# Antibody contacts on an ACT domain-containing protein

A strand glutamate, ringed by polar heavy-chain side chains in the starting model, distinguishes this site on an ACT domain-containing protein from Thermodesulfobacteriota. The binder is an antibody Fv. All structures and binding effects are computed rather than measured, and may be mistaken.

Target sequence: MLIKISQCCKPVPGDEVIGFITTGVGISVHKATCPSLLATDPIRWVEVNWSGDIQGRHRTELFLRAEDRKNLLADISSLISSDDADVVEFSSRTTAENIAEFRVVLEITDRDHLQKLLVHLQQMPDMIEVRRR

Starting Fv: VH: QVQLQQSGDDLVKPGASVKLSCKASGYTFTKYFMDWIKQRPGQGLEWIGRINPRSGKAYYNEIFKGKATLTVDISSSTAYIQLSSLSSEDSAVYFCARDQTVDPSEQYWGQGTSVTVSS VL: DIQMTQSPASLSASVGETVTITCRTSGDIYDQLAWYQQKQGKSPQLLVYNANSLADGVPSRFSGSGSVTQYTLKISSLQPEDFGNYYCQHRYGLSYTFGGGTKVEIK

The predicted pose of the binder on its target:
Amino acid sequence: MLIKISQCCKPVPGDEVIGFITTGVGISVHKATCPSLLATDPIRWVEVNWSGDIQGRHRTELFLRAEDRKNLLADISSLISSDDADVVEFSSRTTAENIAEFRVVLEITDRDHLQKLLVHLQQMPDMIEVRRR
Amino acid sequence: QVQLQQSGDDLVKPGASVKLSCKASGYTFTKYFMDWIKQRPGQGLEWIGRINPRSGKAYYNEIFKGKATLTVDISSSTAYIQLSSLSSEDSAVYFCARDQTVDPSEQYWGQGTSVTVSS
Amino acid sequence: DIQMTQSPASLSASVGETVTITCRTSGDIYDQLAWYQQKQGKSPQLLVYNANSLADGVPSRFSGSGSVTQYTLKISSLQPEDFGNYYCQHRYGLSYTFGGGTKVEIK
């Protein structure tokens, strides 16, 4: 069977997941809490494992909010790189209150890798909010 | 060992101002935001605001704008809250806290300072 | 600002019972929610952060759940030491507000 990571909830290894049997011969992997999955017929749900059929790196999206300062972007980028995550997309804006907001799309290996990165980002000086989108 | 040592309790008259202190030790003062929380006797917790000691920028709960002013003195590693135009509703315990929701081992609270407003 | 509604305001339960406390928000807070326990005369202590993560040293009988605008703290198998006050707090955006609190009394 072909196993695909769903685009609606984008689970990563370590998330609680449920497979949904598609109309073909494939399985779509969703988070167990995914609203799109929960709207489907549970008779088509199957148990799936994070095993060797799942790619070694997975995309996730983060939201960051911090007080803007000199070198903030460089410090965020350096931290992400030193934690062995690959940046796929990075955009930023500064609000009227001198608050910087960042949308970051990363490639990571699993939930533990992501969690360690989230902790390190939150510990940066001037960081206000770090969350998975 | 991280410590937040708050100033002693105060008895003040209505209409006056009071300035409370929270002296931090055991960590780099400018790396962490400092929060202030109010609790009236027998009542719940109210978040007053927080200040970034590095920048001096403060963020307030809307209901405390005009009542509370948050400041820091980096050289003494001390955070302050000034309460103006005191009334009986300002009688409460005031806590400072260095709060870190991602790593709970980094959460530290002061012992609280009691302010009593009386005529 | 996000409004917080915590319920119930008080409850009584026997040792060994399971209780739940609910916090509702006026808008999505993206799981940026904490639960605290406060004993009389003490500073609050963190129980749960990010809606469902247990703080270090907190017994596993405590659990947090929920998403978007509705969050729940569950205390399974109440113990005598669980008596006290409980507060939710959202930590979304630039203003962090507490719920009104819940007094838990042990029968």
């Amino acid at each position: 069977m072909l196993i695909k990571i769903s685009q609606c909830c984008k689970p990563v290894p370590g998330d609680e997941v449920i497979g949904f049997i598609t109309t073909g011969v494939g399985i779509s992997v969703h988070k167990a809490t995914c609203p799109s999955l929960l709207a489907t017929d549970p008779i088509r749900w199957v148990e799936v494992n994070w095993s060797g059929d799942i790619q070694g790196r997975h995309r996730t999206e983060l939201f960051l909010r911090a007080e803007d300062r000199k070198n903030l972007l460089a410090d965020i980028s350096s931290l992400i790189s030193s934690d062995d995550a690959d940046v796929v997309e990075f955009s930023s804006r500064t609000t009227a209150e001198n608050i910087a907001e960042f949308r970051v799309v990363l490639e990571i290996t699993d939930r533990d890798h992501l969690q360690k990165l989230l902790v390190h980002l939150q510990q940066m000086p001037d960081m206000i909010e770090v969350r998975r989108r | 060992q991280v410590q937040l040592q708050q100033s002693g309790d105060d008895l003040v008259k209505p209409g006056a101002s009071v300035k409370l202190s929270c002296k931090a030790s055991g960590y780099t003062f400018t790396k962490y935001f400092m929060d202030w929380i109010k609790q009236r006797p027998g009542q719940g917790l109210e978040w007053i605001g927080r200040i970034n000691p590095r920048s001096g920028k403060a963020y307030y709960n809307e209901i405390f704008k005009g009542k509370a002013t948050l400041t820091v003195d980096i050289s003494s590693s001390t955070a302050y809250i000034q309460l103006s135009s005191l009334s009986s509703e300002d009688s409460a315990v005031y806590f400072c806290a260095r709060d870190q929701t991602v790593d709970p081992s980094e959460q530290y609270w002061g012992q609280g300072t009691s302010v009593t407003v009386s005529s | 600002d996000i409004q917080m509604t915590q319920s119930p305001a008080s409850l009584s339960a026997s040792v060994g019972e399971t209780v739940t406390i609910t916090c509702r928000t006026s808008g999505d807070i993206y799981d940026q929610l904490a639960w605290y326990q406060q004993k009389q005369g003490k500073s609050p202590q963190l129980l749960v952060y990010n809606a469902n993560s247990l703080a270090d040293g907190v017994p596993s009988r405590f659990s947090g759940s929920g998403s978007v605008t509705q969050y729940t703290l569950k205390i399974s198998s109440l113990q005598p030491e669980d008596f006290g006050n409980y507060y939710c707090q959202h930590r979304y955006g630039l203003s962090y507000t507490f719920g009104g609190g819940t007094k838990v009394e042990i029968k």

Numbering is sequential along each chain and follows no antibody scheme. Antibody residues are labelled heavy-chain or light-chain; all others belong to the target.

The glutamate, Glu67, initially accepts hydrogen bonds from heavy-chain Asn52, Ser55 and Tyr59 in CDR-H2, while heavy-chain Arg54 forms salt bridges with both Glu67 and Asp126. CDR-H3 meets the target helix at Val119, Gln122 and Gln123, and the light chain touches the strand from Ile128 to Arg131. Each design is compared with its parent sequence, the best one up to that point.

## CDR-H2 and the CDR-L3 edge

Design 1 combines heavy-chain F33W and K57R with light-chain D31N, and is a better predicted binder. Heavy-chain Arg57 keeps the lysine's contact with Glu67 and its hydrogen bond to the Glu97 backbone, adding packing against Glu97 and Ile99 and a salt bridge to Glu97. Its broad guanidinium group plausibly suits this acidic patch. In CDR-H1, heavy-chain Trp33 covers Asp126 and Ile128 as phenylalanine does, while light-chain Asn31 in CDR-L1 newly reaches Gln115. The pose also shifts, trading contacts elsewhere, so no single mutation earns the credit. All three are carried forward.

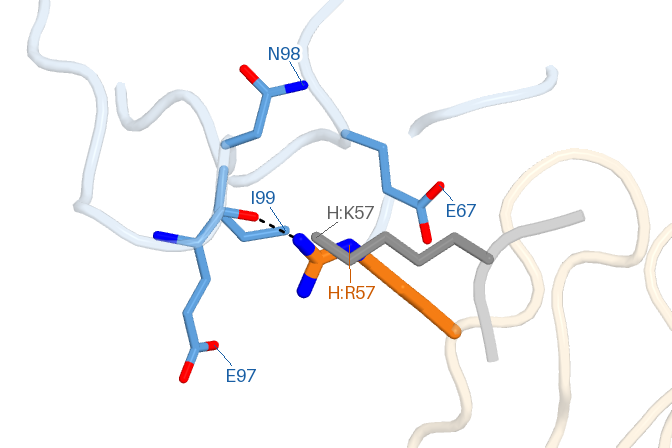
Heavy-chain K57R beside target Glu67, Glu97 and Ile99, with the old side chain gray, the new one orange and target residues blue. Here and below, any dashes link polar atoms that lie close in one sampled model; some don't hold up in repeat predictions, and the text doesn't count them.

Design 2 adds heavy-chain Q100L and light-chain R91L and L94N, and the modelled interaction gets stronger. In CDR-L3, light-chain Asn94 rests against Glu129 like the leucine it replaces, but its amide also hydrogen-bonds to Arg131, a likely better match for this charged strand. The other mutated positions make no lasting target contact before or after, so contacts do not explain any part they play. The heavy-chain Thr101 backbone gains a hydrogen bond to Gln123, while heavy-chain Arg50 loses its bonds to the target backbone. This design becomes the parent sequence.

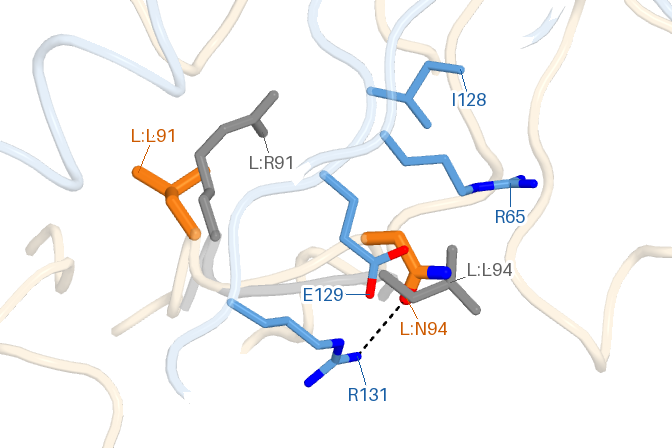
Light-chain L94N and R91L with target Ile128, Glu129 and Arg131.

## The acidic patch and the helix face

Design 3, with heavy-chain R50I and Y59H and light-chain D28E, ranks far lower. In the parent sequence, heavy-chain Tyr59 hydrogen-bonds to Glu67 and lies against Ile128, heavy-chain Arg50 only grazes Gln122, and light-chain Asp28 pairs with Arg111 close to the like-charged Asp15. The shorter histidine may fail to span the tyrosine's contacts, but the variant cannot be placed reliably.

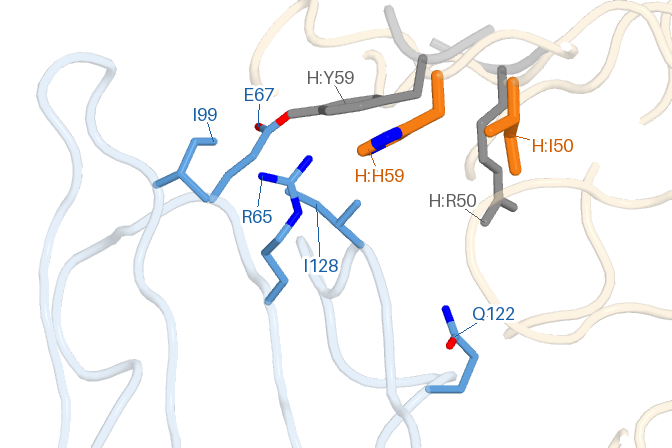
Heavy-chain Y59H and R50I overlaid on the parent pose, with target Glu67, Gln122 and Ile128.

Design 4 carries light-chain Y30K, Y92R and G93S, and is much less likely to bind, by the model. In the parent sequence, light-chain Tyr30 lies across Arg111, Leu114, Gln115 and Leu118 of the helix and reaches Arg132. Light-chain Tyr92 leans on Arg131 and hydrogen-bonds to the Arg132 backbone, while the adjacent glycine skims the surface. No dependable pose emerges; replacing rings with positive charges beside target arginines could cause repulsion.

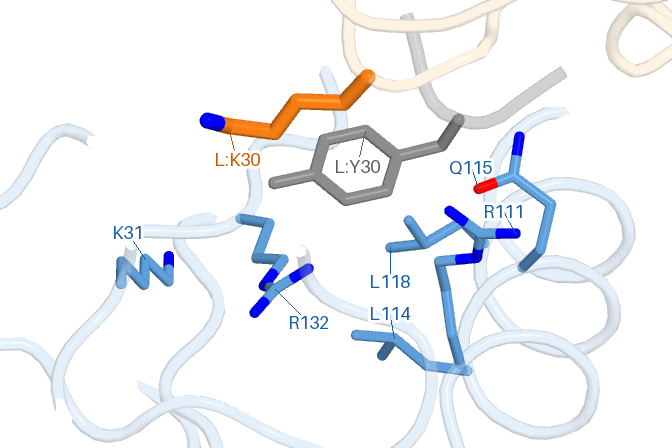
Light-chain Y30K with target Arg111, Leu114, Gln115, Leu118 and Arg132.

In design 5, heavy-chain N52Y and R57Y with light-chain N50W are predicted to be severely damaging. They remove the small amide that bonds to Glu67 and Asp126, the arginine beside Glu97, and a CDR-L2 asparagine that merely brushes Val119. Bulky rings may crowd the polar network around Glu67, although the geometry is too uncertain to show this.

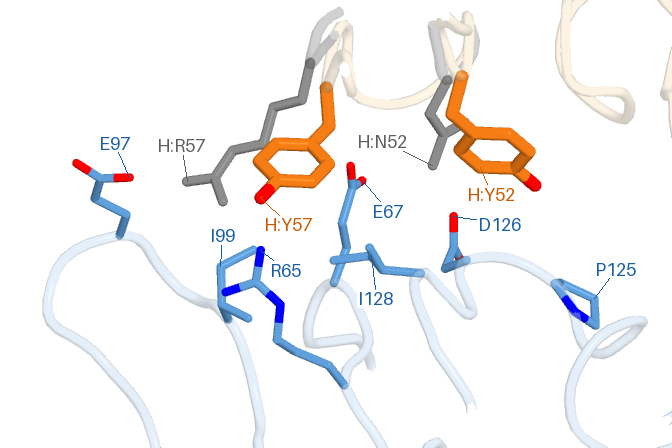
Heavy-chain R57Y and N52Y superimposed on the parent pose, with target Glu67, Glu97, Ile99 and Asp126.

Design 6 makes the heavy-chain reversions W33F, R57K and L100Q, and ranks lower. Heavy-chain Phe33 still meets Asp126, and heavy-chain Lys57 keeps Glu67 and the Glu97 backbone bond but gives up packing against Glu97 and Ile99. Heavy-chain Gln100 has no stable contact, yet the neighbouring threonine loses its bond to Gln123. These losses may outweigh packing gained elsewhere at Gln123 and Arg111.

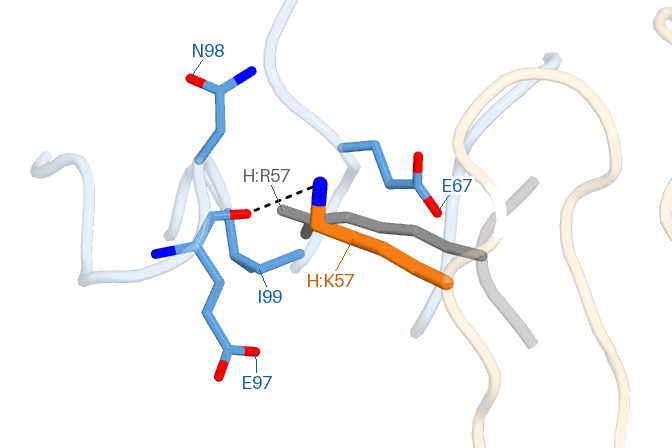
Heavy-chain R57K beside target Glu67, Glu97 and Ile99.

Design 7 introduces heavy-chain W33E, R50N and S55F, giving a much poorer predicted binder. It has no trustworthy pose, but the parent structure suggests two problems. Glutamate would put a negative charge where tryptophan rests on Asp126, and phenylalanine cannot supply the serine's hydrogen bond to Glu67. The replaced arginine has little direct contact to lose.

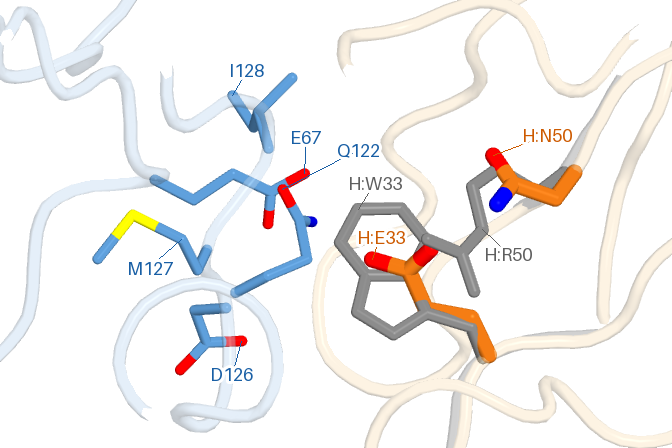
Heavy-chain W33E and R50N placed on the parent pose, with target Glu67, Gln122, Asp126 and Ile128.

With heavy-chain Y59E and light-chain Y30R and N94S in design 8, the modelled interaction gets much weaker. Each tyrosine gives way to a charge matching its target neighbours: glutamate near Glu67, and arginine near Arg111 and Arg132. Serine may also be too short to keep the asparagine's bond to Arg131. These remain inferences, because the model finds no convincing placement.

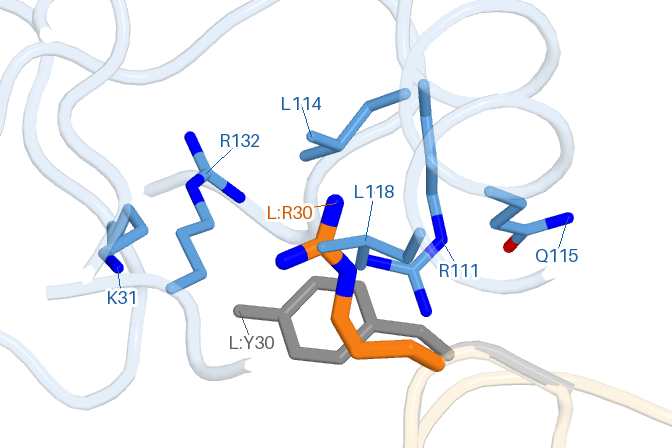
Light-chain Y30R overlaid on the parent pose, with target Arg111, Leu114, Leu118 and Arg132.

Design 9 joins heavy-chain R50K and Y59N to light-chain Q32I, and ranks far lower. In a shifted pose, light-chain Ile32 keeps the glutamine's contact with Val119 and adds Lys116, while heavy-chain Lys50 stays marginal. Heavy-chain Asn59 holds neither Glu67 nor Ile128. Heavy-chain Trp33 and Asn52 also lose their contacts with Asp126, suggesting that the residues around the acidic patch depend on one another for positioning.

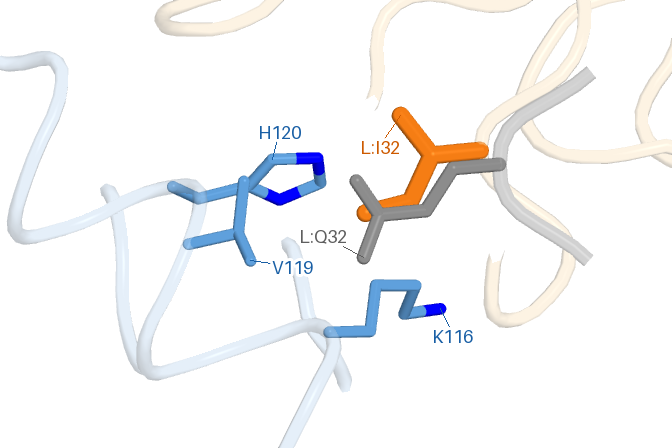
Light-chain Q32I with target Lys116, Val119 and His120, the parent antibody superimposed on the new pose.

## Side-chain size and charge in CDR-L1 and CDR-H2

The design 10 combination, heavy-chain R54K with light-chain Y30G and N94I, is predicted to be highly damaging. Light-chain Gly30 only brushes Arg111 and Gln115, leaving the tyrosine's surface largely uncovered. Heavy-chain Lys54 retains the salt bridge to Asp126, loses that to Glu67 and sits near the positive Arg69. Light-chain Ile94 still touches Glu129 but cannot hydrogen-bond to Arg131 through its side chain. Any of these losses could contribute.

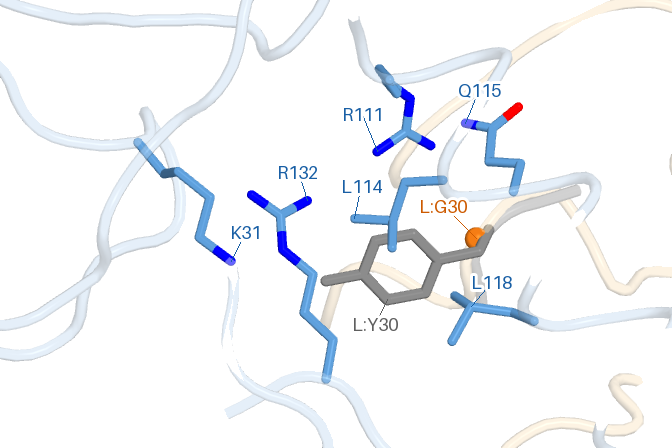
Light-chain Y30G with target Arg111, Leu114, Gln115 and Leu118.

Design 11, carrying heavy-chain W33F, S55Y and R57K, is a poorer predicted binder. The phenylalanine preserves contact with Asp126, but heavy-chain Tyr55 rests on Glu67 without the serine's hydrogen bond. Heavy-chain Lys57 forms a salt bridge with Glu97 while losing Ile99 and the Glu97 backbone bond. Together with design 6, this suggests that arginine offers more than charge, although both designs also lack the tryptophan.

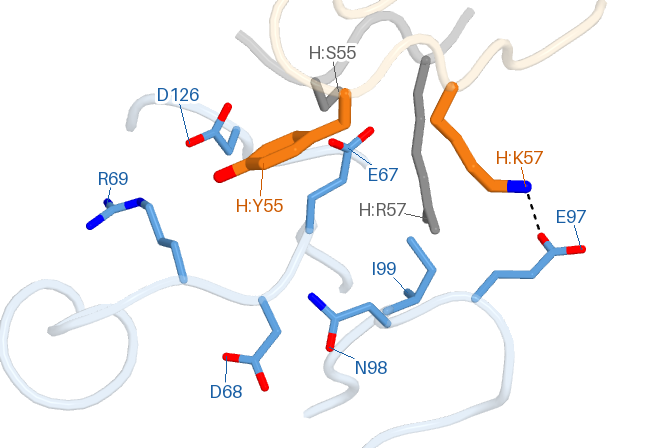
Heavy-chain R57K and S55Y beside target Glu67, Glu97 and Ile99.

In design 12, heavy-chain R54K and Y59D accompany light-chain Y30F, and the modelled interaction gets weaker. Light-chain Phe30 reproduces the tyrosine's packing, so the hydroxyl appears unnecessary for those contacts. The likelier cost lies in CDR-H2, where heavy-chain Lys54 and Asp59 scarcely reach the target and the aspartate may be repelled by Glu67. As in design 9, heavy-chain Trp33 and Asn52 let go of Asp126.

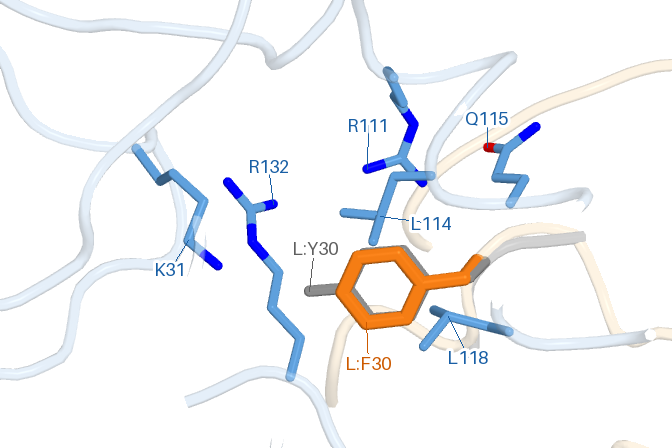
Light-chain Y30F with target Arg111, Leu114, Gln115, Leu118 and Arg132.

Heavy-chain W33D, R54Y and R57N make design 13 far less likely to bind, by the model. The arginines facing Glu67, Glu97 and Asp126 are removed, and a carboxylate replaces the ring beside Asp126. A charge mismatch is a reasonable explanation, though there is no reliable structure to check it against.

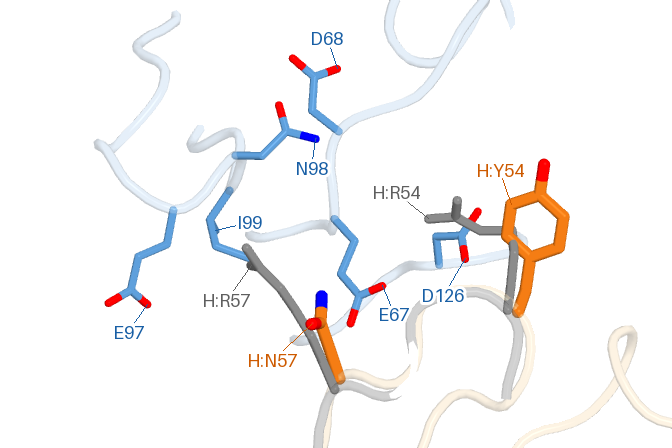
Heavy-chain R54Y and R57N placed on the parent pose, with target Glu67, Glu97 and Asp126.

Design 14 contains light-chain Y30E, Q32M and Y92D, and ranks much lower. Light-chain Glu30 forms salt bridges with Lys31, Arg111 and Arg132, but lies near Asp15 and retains the ring's packing only at Leu118. Light-chain Met32 meets Gln122 instead of Val119, light-chain Asp92 loses the tyrosine's hold on Arg131 and Arg132, and light-chain Tyr96 no longer bonds to Gln122. The new charge pairs apparently do not make up for these changes.

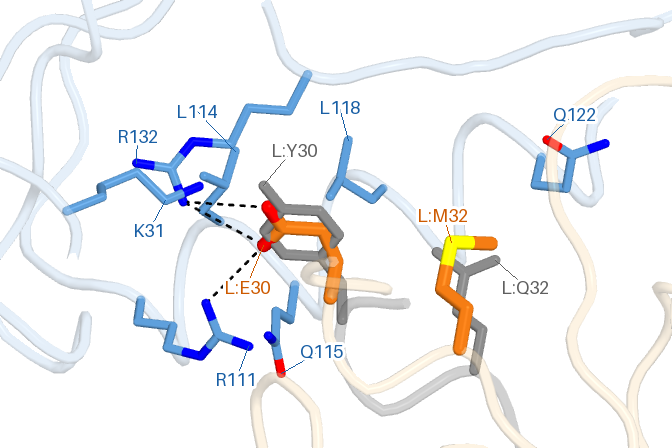
Light-chain Y30E and Q32M with target Lys31, Arg111, Leu118, Gln122 and Arg132.

## The whole interface

Design 2 is the best overall and a far better predicted binder than the start, with a confidently modelled interface. It carries heavy-chain F33W, K57R and Q100L and light-chain D31N, R91L and L94N.

Final Fv: VH: QVQLQQSGDDLVKPGASVKLSCKASGYTFTKYWMDWIKQRPGQGLEWIGRINPRSGRAYYNEIFKGKATLTVDISSSTAYIQLSSLSSEDSAVYFCARDLTVDPSEQYWGQGTSVTVSS VL: DIQMTQSPASLSASVGETVTITCRTSGDIYNQLAWYQQKQGKSPQLLVYNANSLADGVPSRFSGSGSVTQYTLKISSLQPEDFGNYYCQHLYGNSYTFGGGTKVEIK

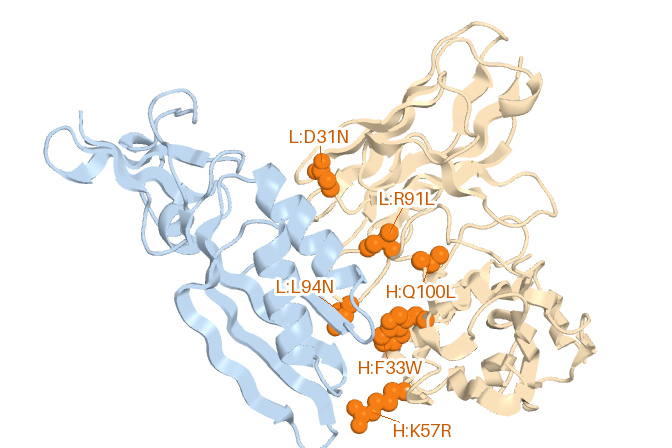
The final complex, with the target pale blue, the antibody pale orange and side chains that differ from the start as orange spheres.

Because mutations always come in groups, preferences at single positions are inferred. Around target Glu67, Glu97 and Asp126, the predictions favor hydrogen-bond donors and positive charge: compact heavy-chain Asn52 and Ser55, with long heavy-chain Arg54 and Arg57. Rings flank this network, heavy-chain Tyr59 linking Glu67 to Ile128 and heavy-chain Trp33 covering Asp126, a contact phenylalanine can also make.

On the helix and adjacent strand, the predictions favor an aromatic ring at light-chain position 30, tyrosine at light-chain position 92 and a polar amide at light-chain position 94. They disfavor combinations that bring carboxylates to the acidic patch, put bulky rings in place of its small hydrogen-bond donors, or exchange the light-chain rings for glycine or charged side chains, even when new salt bridges form.